Target, Stage V sporulation protein S from Streptomyces: MDPKKENGADDAVFFVKSSTSATDLGAAVAHAIYARKNITLRAIGAGAINQAVKSVPIAQGYAGSRGHRLAMRPAFFTATVPEGEVSGLSFVVFDEAA

Starting minibinder: DEEDELLKNLSEEEIEKFAKRLKKMSKEERRRSVYRIVRSKYFVNFMRVISPMRNSPDPKKRALGDFLFKAAELYAFEQ

Here is the predicted structure of the unmutated complex.
């Protein structure tokens, strides 16, 4: 099942930094999966992207015993900051077994 | 730090209490408060709670979630 089936579902959007604990983020992703939320990770820069991507196999480690099977789909995103616009990657995380 | 204590035990109720405090703060005090939240090791908890509020059936909760989400985004991707 692809992510986001309909507008209006609860969102779990996380802004990921290079300092973000991939373990803590992975736990948060797993909990969001249990609650059937739409999950998006947004990261700018290689370090933040590393933490975002690593959080998914960590979340899989938590979620696998419940039968969940996680995948992610990357896309470009743009954030507005005081200096203008900056671009990064957005990762939608979803349960293939749902 | 007040922000860290807030974030450790975070719920929608705690976010609403925080919002009331924000209304009493100066612009500079609000900026510093949000910046501390974004840099906290508990920032993941903040995002976990406020992001779904943007889809709440309660329009006041939606507005609060939208405001905090925008504020967090502004500082989360700052250089």
């Amino acid at each position: 099942m692809d992510p986001k089936k309909e507008n209006g579902a609860d969102d779990a959007v996380f802004f990921v930094k290079s300092s973000t604990s991939a373990t803590d983020l992975g736990a948060a992703v797993a909990h969001a999966i249990y609650a059937r939320k739409n999950i998006t990770l947004r990261a700018i820069g290689a370090g933040a992207i590393n933490q975002a991507v690593k959080s998914v196999p960590i979340a899989q480690g938590y979620a696998g015993s419940r039968g969940h099977r996680l995948a992610m789909r990357p896309a470009f995103f743009t954030a507005t900051v005081p200096e203008g616009e900056v671009s990064g990657l957005s990762f939608v995380v979803f349960d293939e077994a749902a | 730090d007040e922000e860290d204590e807030l974030l450790k035990n975070l719920s929608e109720e705690e976010i609403e209490k925080f919002a009331k405090r924000l209304k009493k703060m100066s612009k500079e005090e609000r900026r510093r408060s949000v910046y501390r939240i974004v840099r906290s090791k508990y920032f993941v908890n903040f995002m976990r709670v406020i992001s779904p509020m943007r889809n709440s059936p309660d329009p006041k909760k939606r507005a609060l979630g939208d405001f905090l989400f925008k504020a967090a985004e502004l500082y989360a991707f700052e250089q």

All structures and binding outcomes here are computed, and none is measured in an experiment.

## Round 1: V38L/E73G

Following V38L/E73G, the predicted complex is far less stable. In the starting baseline, binder V38 in helix 3 touches target K17 and hydrogen-bonds to it through its own backbone, while E73 in helix 5 lies against target F15 and A79. The variant has no reliable placement on the target, and either mutation could be responsible.

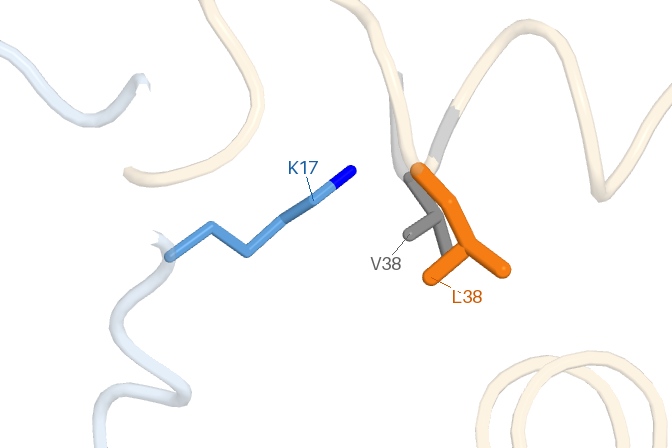
V38L overlaid on the baseline pose near target K17, with the old side chain gray, the new one orange and target residues blue. Throughout, dashed lines are the polar contacts of just the one model drawn; a bond that most other predictions lack is treated as absent in the text.

## Round 2: F43S/F77N

Relative to the baseline, F43S/F77N greatly weakens the modelled association. Binder F43 in helix 4 rests on target F15, and binder F77 in helix 5 sits among target F15, R42, A43, I44, F77 and A79. With small polar groups replacing both rings, no dependable binding mode emerges. Lost hydrophobic burial is a likely cause, though the two effects cannot be separated.

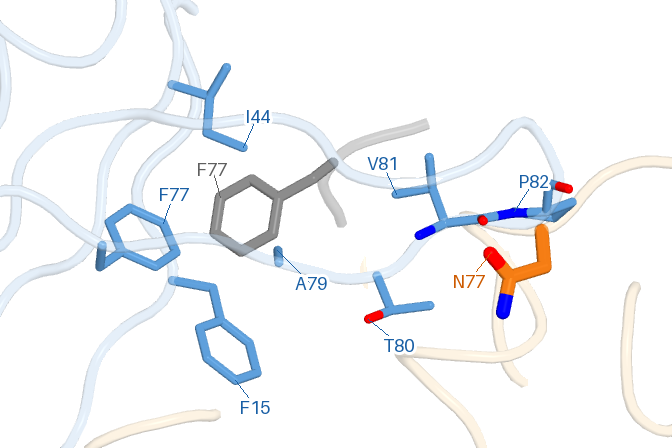
F77N overlaid on the baseline pose, with target residues including F15, I44, F77 and A79.

## Round 3: V44L/E78Q

Predicted binding, given V44L/E78Q, stays about level. Binder V44 in helix 4 contacts target F14, and the longer leucine also reaches D24 and L25. Binder residue 78, in the terminal loop, goes from grazing target V81 to grazing V81, P82 and E83. The wider reach brings no clear benefit, and neither mutation is kept.

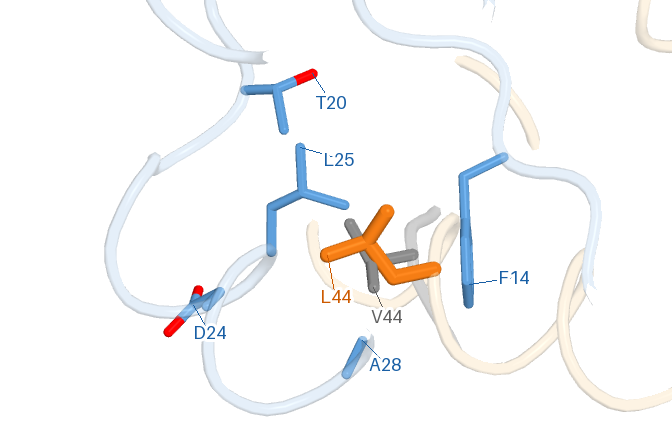
V44L with target F14, T20, D24, L25 and A28.

## Round 4: A72V

The A72V variant is predicted to lose much of its affinity. Binder A72 in helix 5 sets its methyl group against target F15, whereas the valine variant cannot be placed with confidence. The space probably has no room for a branched side chain, which also suits a helix less well.

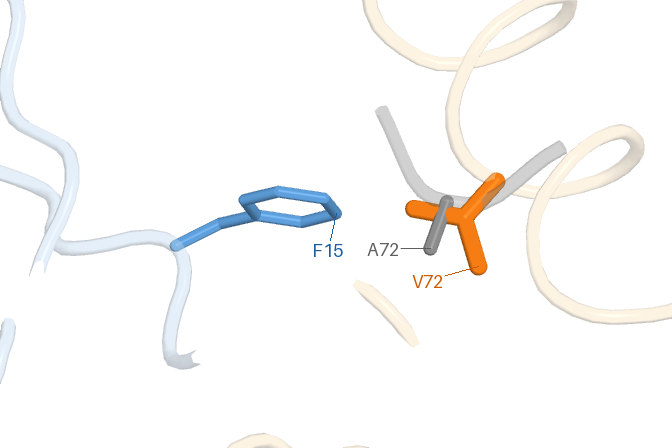
A72V overlaid on the baseline pose beside target F15.

## Round 5: E73R

Applied to this binder, E73R is predicted to be highly detrimental to binding. The binder's glutamate lies along target F15 and A79, near R42. Arginine would bring a longer, positive side chain toward that positive target residue, which may explain why the modelled binding mode becomes uncertain.

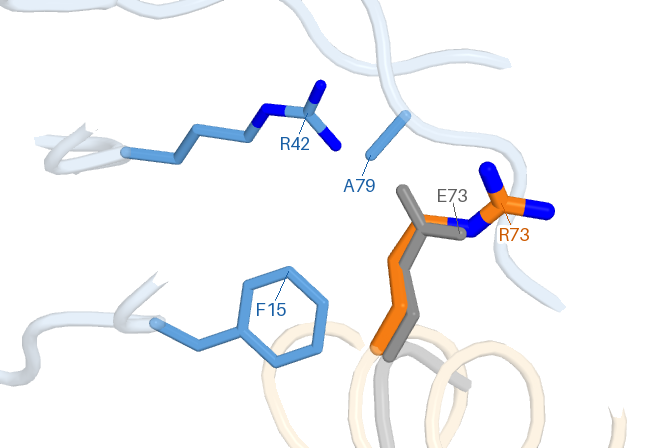
E73R overlaid on the baseline pose with target F15, R42 and A79.

## Round 6: E73I/F77I

Owing to E73I/F77I, the modelled complex weakens sharply. Both binder positions normally touch target F15 and A79, and the double variant finds no convincing pose. Isoleucine is hydrophobic but supplies neither glutamate's charge nor phenylalanine's broad, flat face, so greasiness alone appears insufficient at one or both sites.

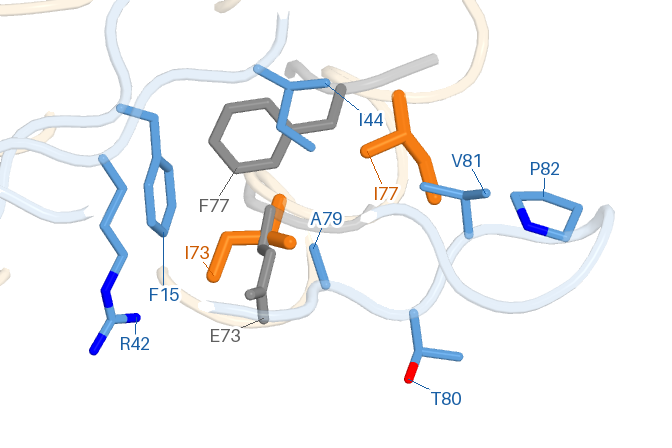
E73I/F77I overlaid on the baseline pose, with target residues including F15, R42, I44 and A79.

## Round 7: S51N/E78A

Following S51N/E78A, the predicted complex is more stable. Binder S51 in helix 4 hydrogen-bonds to the target backbone at D11 and V13. Asparagine keeps only the V13 bond and still lies against target A12 and V13. Binder A78 brushes target V81, P82 and E83, where the glutamate only grazed V81.

Elsewhere, binder Y75 meets target P82, and the backbone hydrogen bond to target K17 passes from binder V38 to A76. Binder R48 and P52 lose their hold on target F14 and D10, respectively. The amide may suit the target strand, or removing a negative charge near target E83 may help, although E78Q also removed it in round 3 without clear gain. Neither mutation can be credited alone, and both enter the baseline.

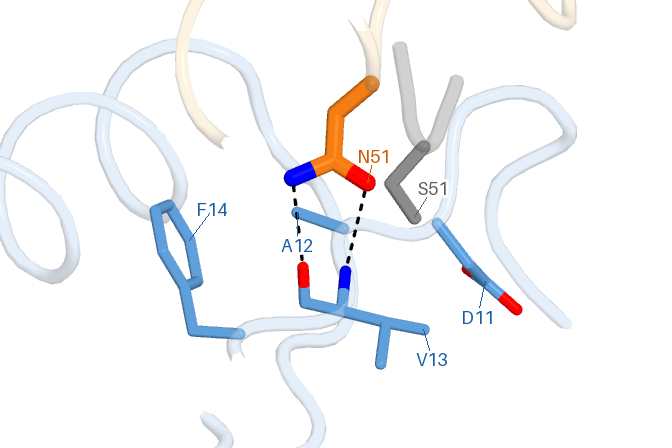
S51N with target D11, A12, V13 and F14.

## Round 8: V38D

Relative to the new baseline, V38D severely weakens the predicted association. Binder V38 now only skims target K17, yet the aspartate variant has no trustworthy pose, despite offering the lysine an opposite charge. So slight a contact does not explain the loss; valine may instead support the binder's own fold.

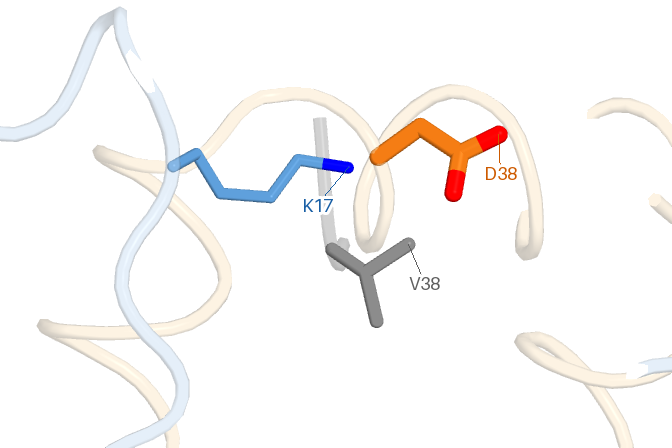
V38D overlaid on the baseline pose near target K17.

## Round 9: R48E

Computed binding, given R48E, stays roughly level. Binder R48 in helix 4 makes only glancing contact with target F14. Glutamate settles against F14 and A28 and hydrogen-bonds to target H31. These additions bring no net advantage, perhaps because water competes for the polar groups, and R48 stays.

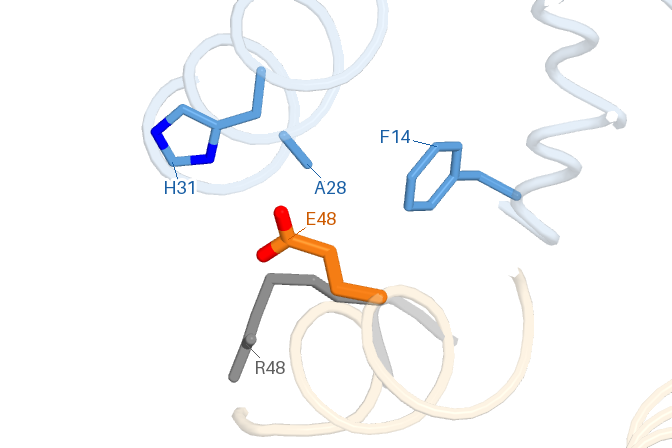
R48E with target F14, A28 and H31.

## Round 10: E2I

The E2I variant loses predicted affinity. Binder position 2, in helix 1, has no lasting contact with the target as either residue. Binder F77 trades target A43 for A79, but that small, remote shift does not readily explain the result. E2 is retained.

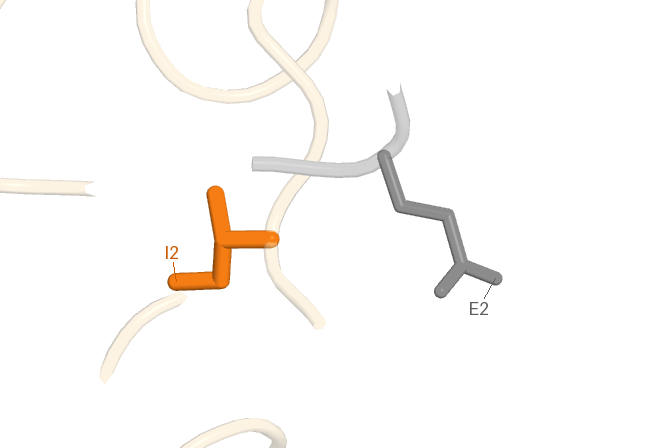
E2I with the old binder overlaid on the new pose and no target residue close enough to be drawn.

## Round 11: A76T

Applied to this binder, A76T is predicted to be beneficial for binding. Binder A76 in helix 5 touches target F15 and hydrogen-bonds to K17 through its backbone. Threonine loses that bond but nestles against both residues.

In helix 4, binder V44 gains contact with target D24, and R48 with target F14 and A28. Binder E73 loses a salt bridge that it makes to target R42 in the round 7 baseline, and binder Y75 leaves target P82. A slightly larger, partly polar side chain plausibly fills the space between ring and lysine better. A76T joins the baseline.

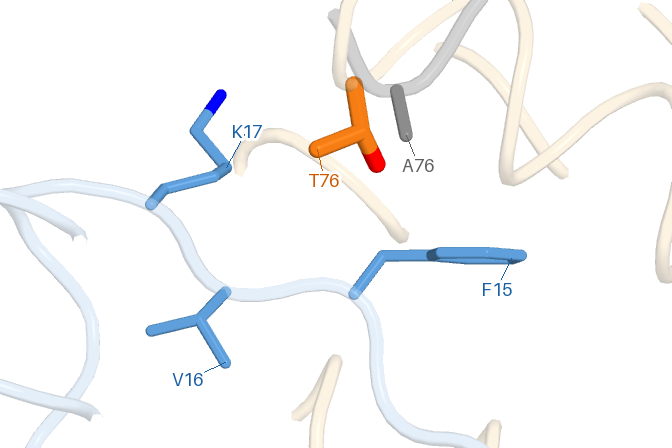
A76T with target F15, V16 and K17.

## Round 12: A72T

Owing to A72T, the predicted complex weakens drastically. The binder's alanine still rests on target F15, and threonine leaves the binding mode unresolved. Threonine and valine have similar shapes but differ in polarity, so their shared outcome points to size or branching as the problem.

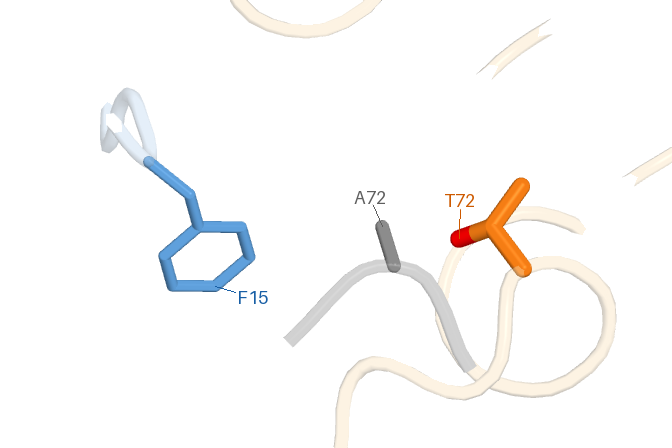
A72T overlaid on the baseline pose beside target F15.

## Round 13: F43P

Following F43P, the modelled complex is much less stable. Binder F43 leans on target F15 and K17, whereas proline keeps no consistent target contact. Binder R48 also lets go of target H31, and the return of the salt bridge from binder E73 to target R42 does not compensate. Losing the ring, as also happened in round 2, probably matters, and proline may distort helix 4 as well.

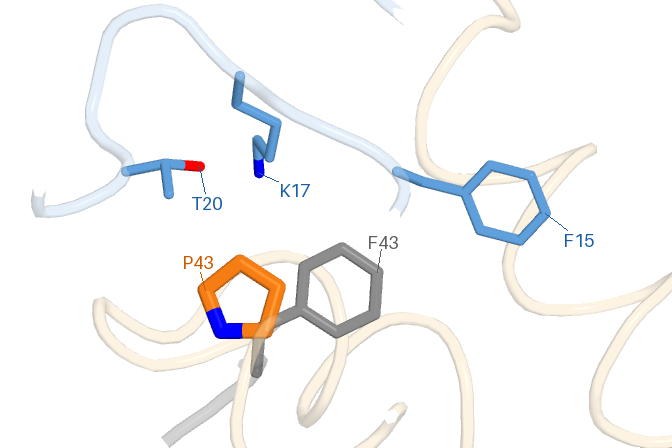
F43P with target F15, K17 and T20.

## Round 14: V44E

Relative to the baseline, V44E greatly weakens the computed association. Binder V44 touches target F14, D24 and L25, and glutamate retains only L25. Binder N51 loses its packing with target V13, and binder F77 with target A43 and A79, although binder E73 again pairs with target R42. A carboxylate likely fits poorly between hydrophobic groups and the acidic D24, a site that accepted leucine in round 3.

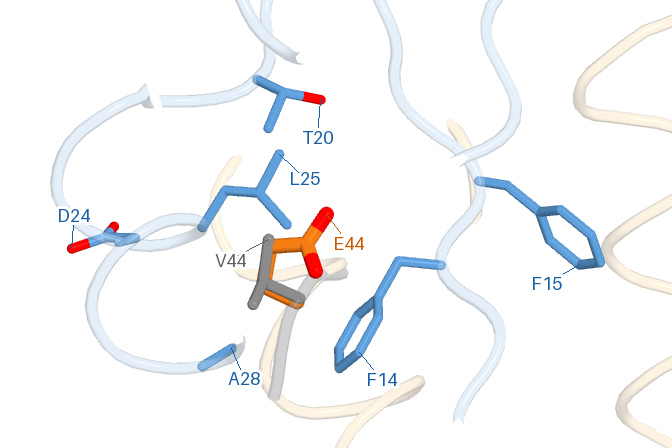
V44E with target F14, F15, T20, D24, L25 and A28.

## Round 15: R48E

Predicted binding, given R48E on the current baseline, again stays about level. Binder R48 now lies against target F14, A28 and H31. Glutamate keeps F14 and A28 and hydrogen-bonds to H31, while binder L74 slips off target V81. Either charge seems acceptable, perhaps because both side chains offer a nonpolar stem. The baseline is unchanged.

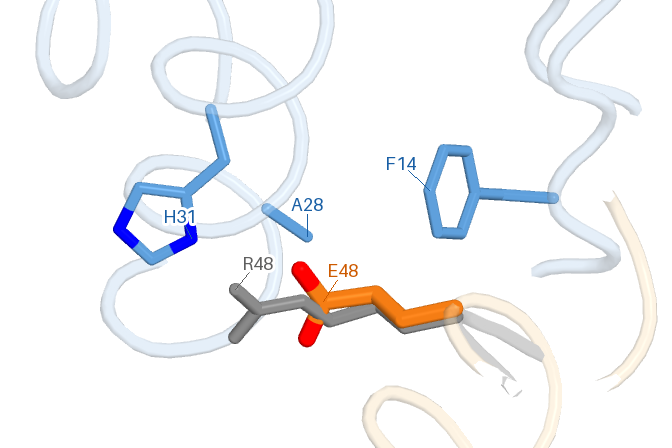
R48E with target F14, A28 and H31.

## Round 16: E73D

The E73D variant is predicted to lose a great deal of affinity. Binder E73 lies against target F15, and with aspartate no credible pose is found. The charge is preserved, so glutamate's extra methylene or its stronger preference for helices probably matters. Together with E73R, this suggests that the position needs glutamate's particular combination of shape and charge.

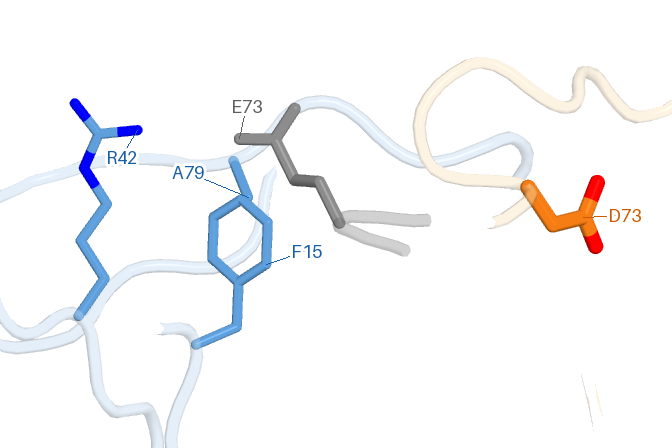
E73D overlaid on the baseline pose with target F15, R42 and A79.

## What the target wants

The best design carries S51N/A76T/E78A and is predicted to bind far better than the start, with a confidently modelled interface.

Final sequence: DEEDELLKNLSEEEIEKFAKRLKKMSKEERRRSVYRIVRSKYFVNFMRVINPMRNSPDPKKRALGDFLFKAAELYTFAQ

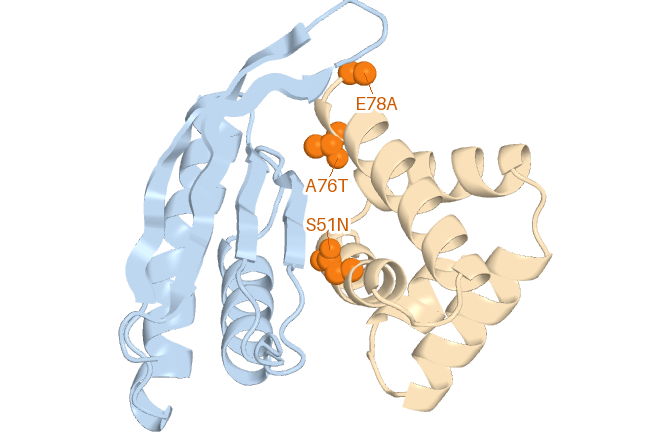
The final complex, with the target pale blue, the binder pale orange and side chains that differ from the start as orange spheres.

The predictions favor close packing of binder helices 4 and 5 around target F14 and F15. Binder F43, M47, F69, A72, E73, T76 and F77 surround target F15, and binder F77 extends to target R42, A43, I44, F77 and A79. They favor aromatic rings at binder positions 43 and 77, although 77 was changed only alongside other mutations, with alanine at 72, glutamate at 73 and threonine at 76. Binder M47 and F69 were never varied.

Beside target F14, binder position 44 suits a modest hydrophobic side chain, while 48 accepts arginine or glutamate. Binder N51, bonded to the target's V13 backbone, and A78, beside target V81, are favored as a pair.

The models argue against branching at binder position 72, shortening or reversing the charge at 73, proline at 43, acids at 38 or 44, and isoleucine at the distant position 2. An extra hydrogen bond or salt bridge does not by itself improve predicted binding; preserving the fit around the target's F14 and F15 appears to matter more.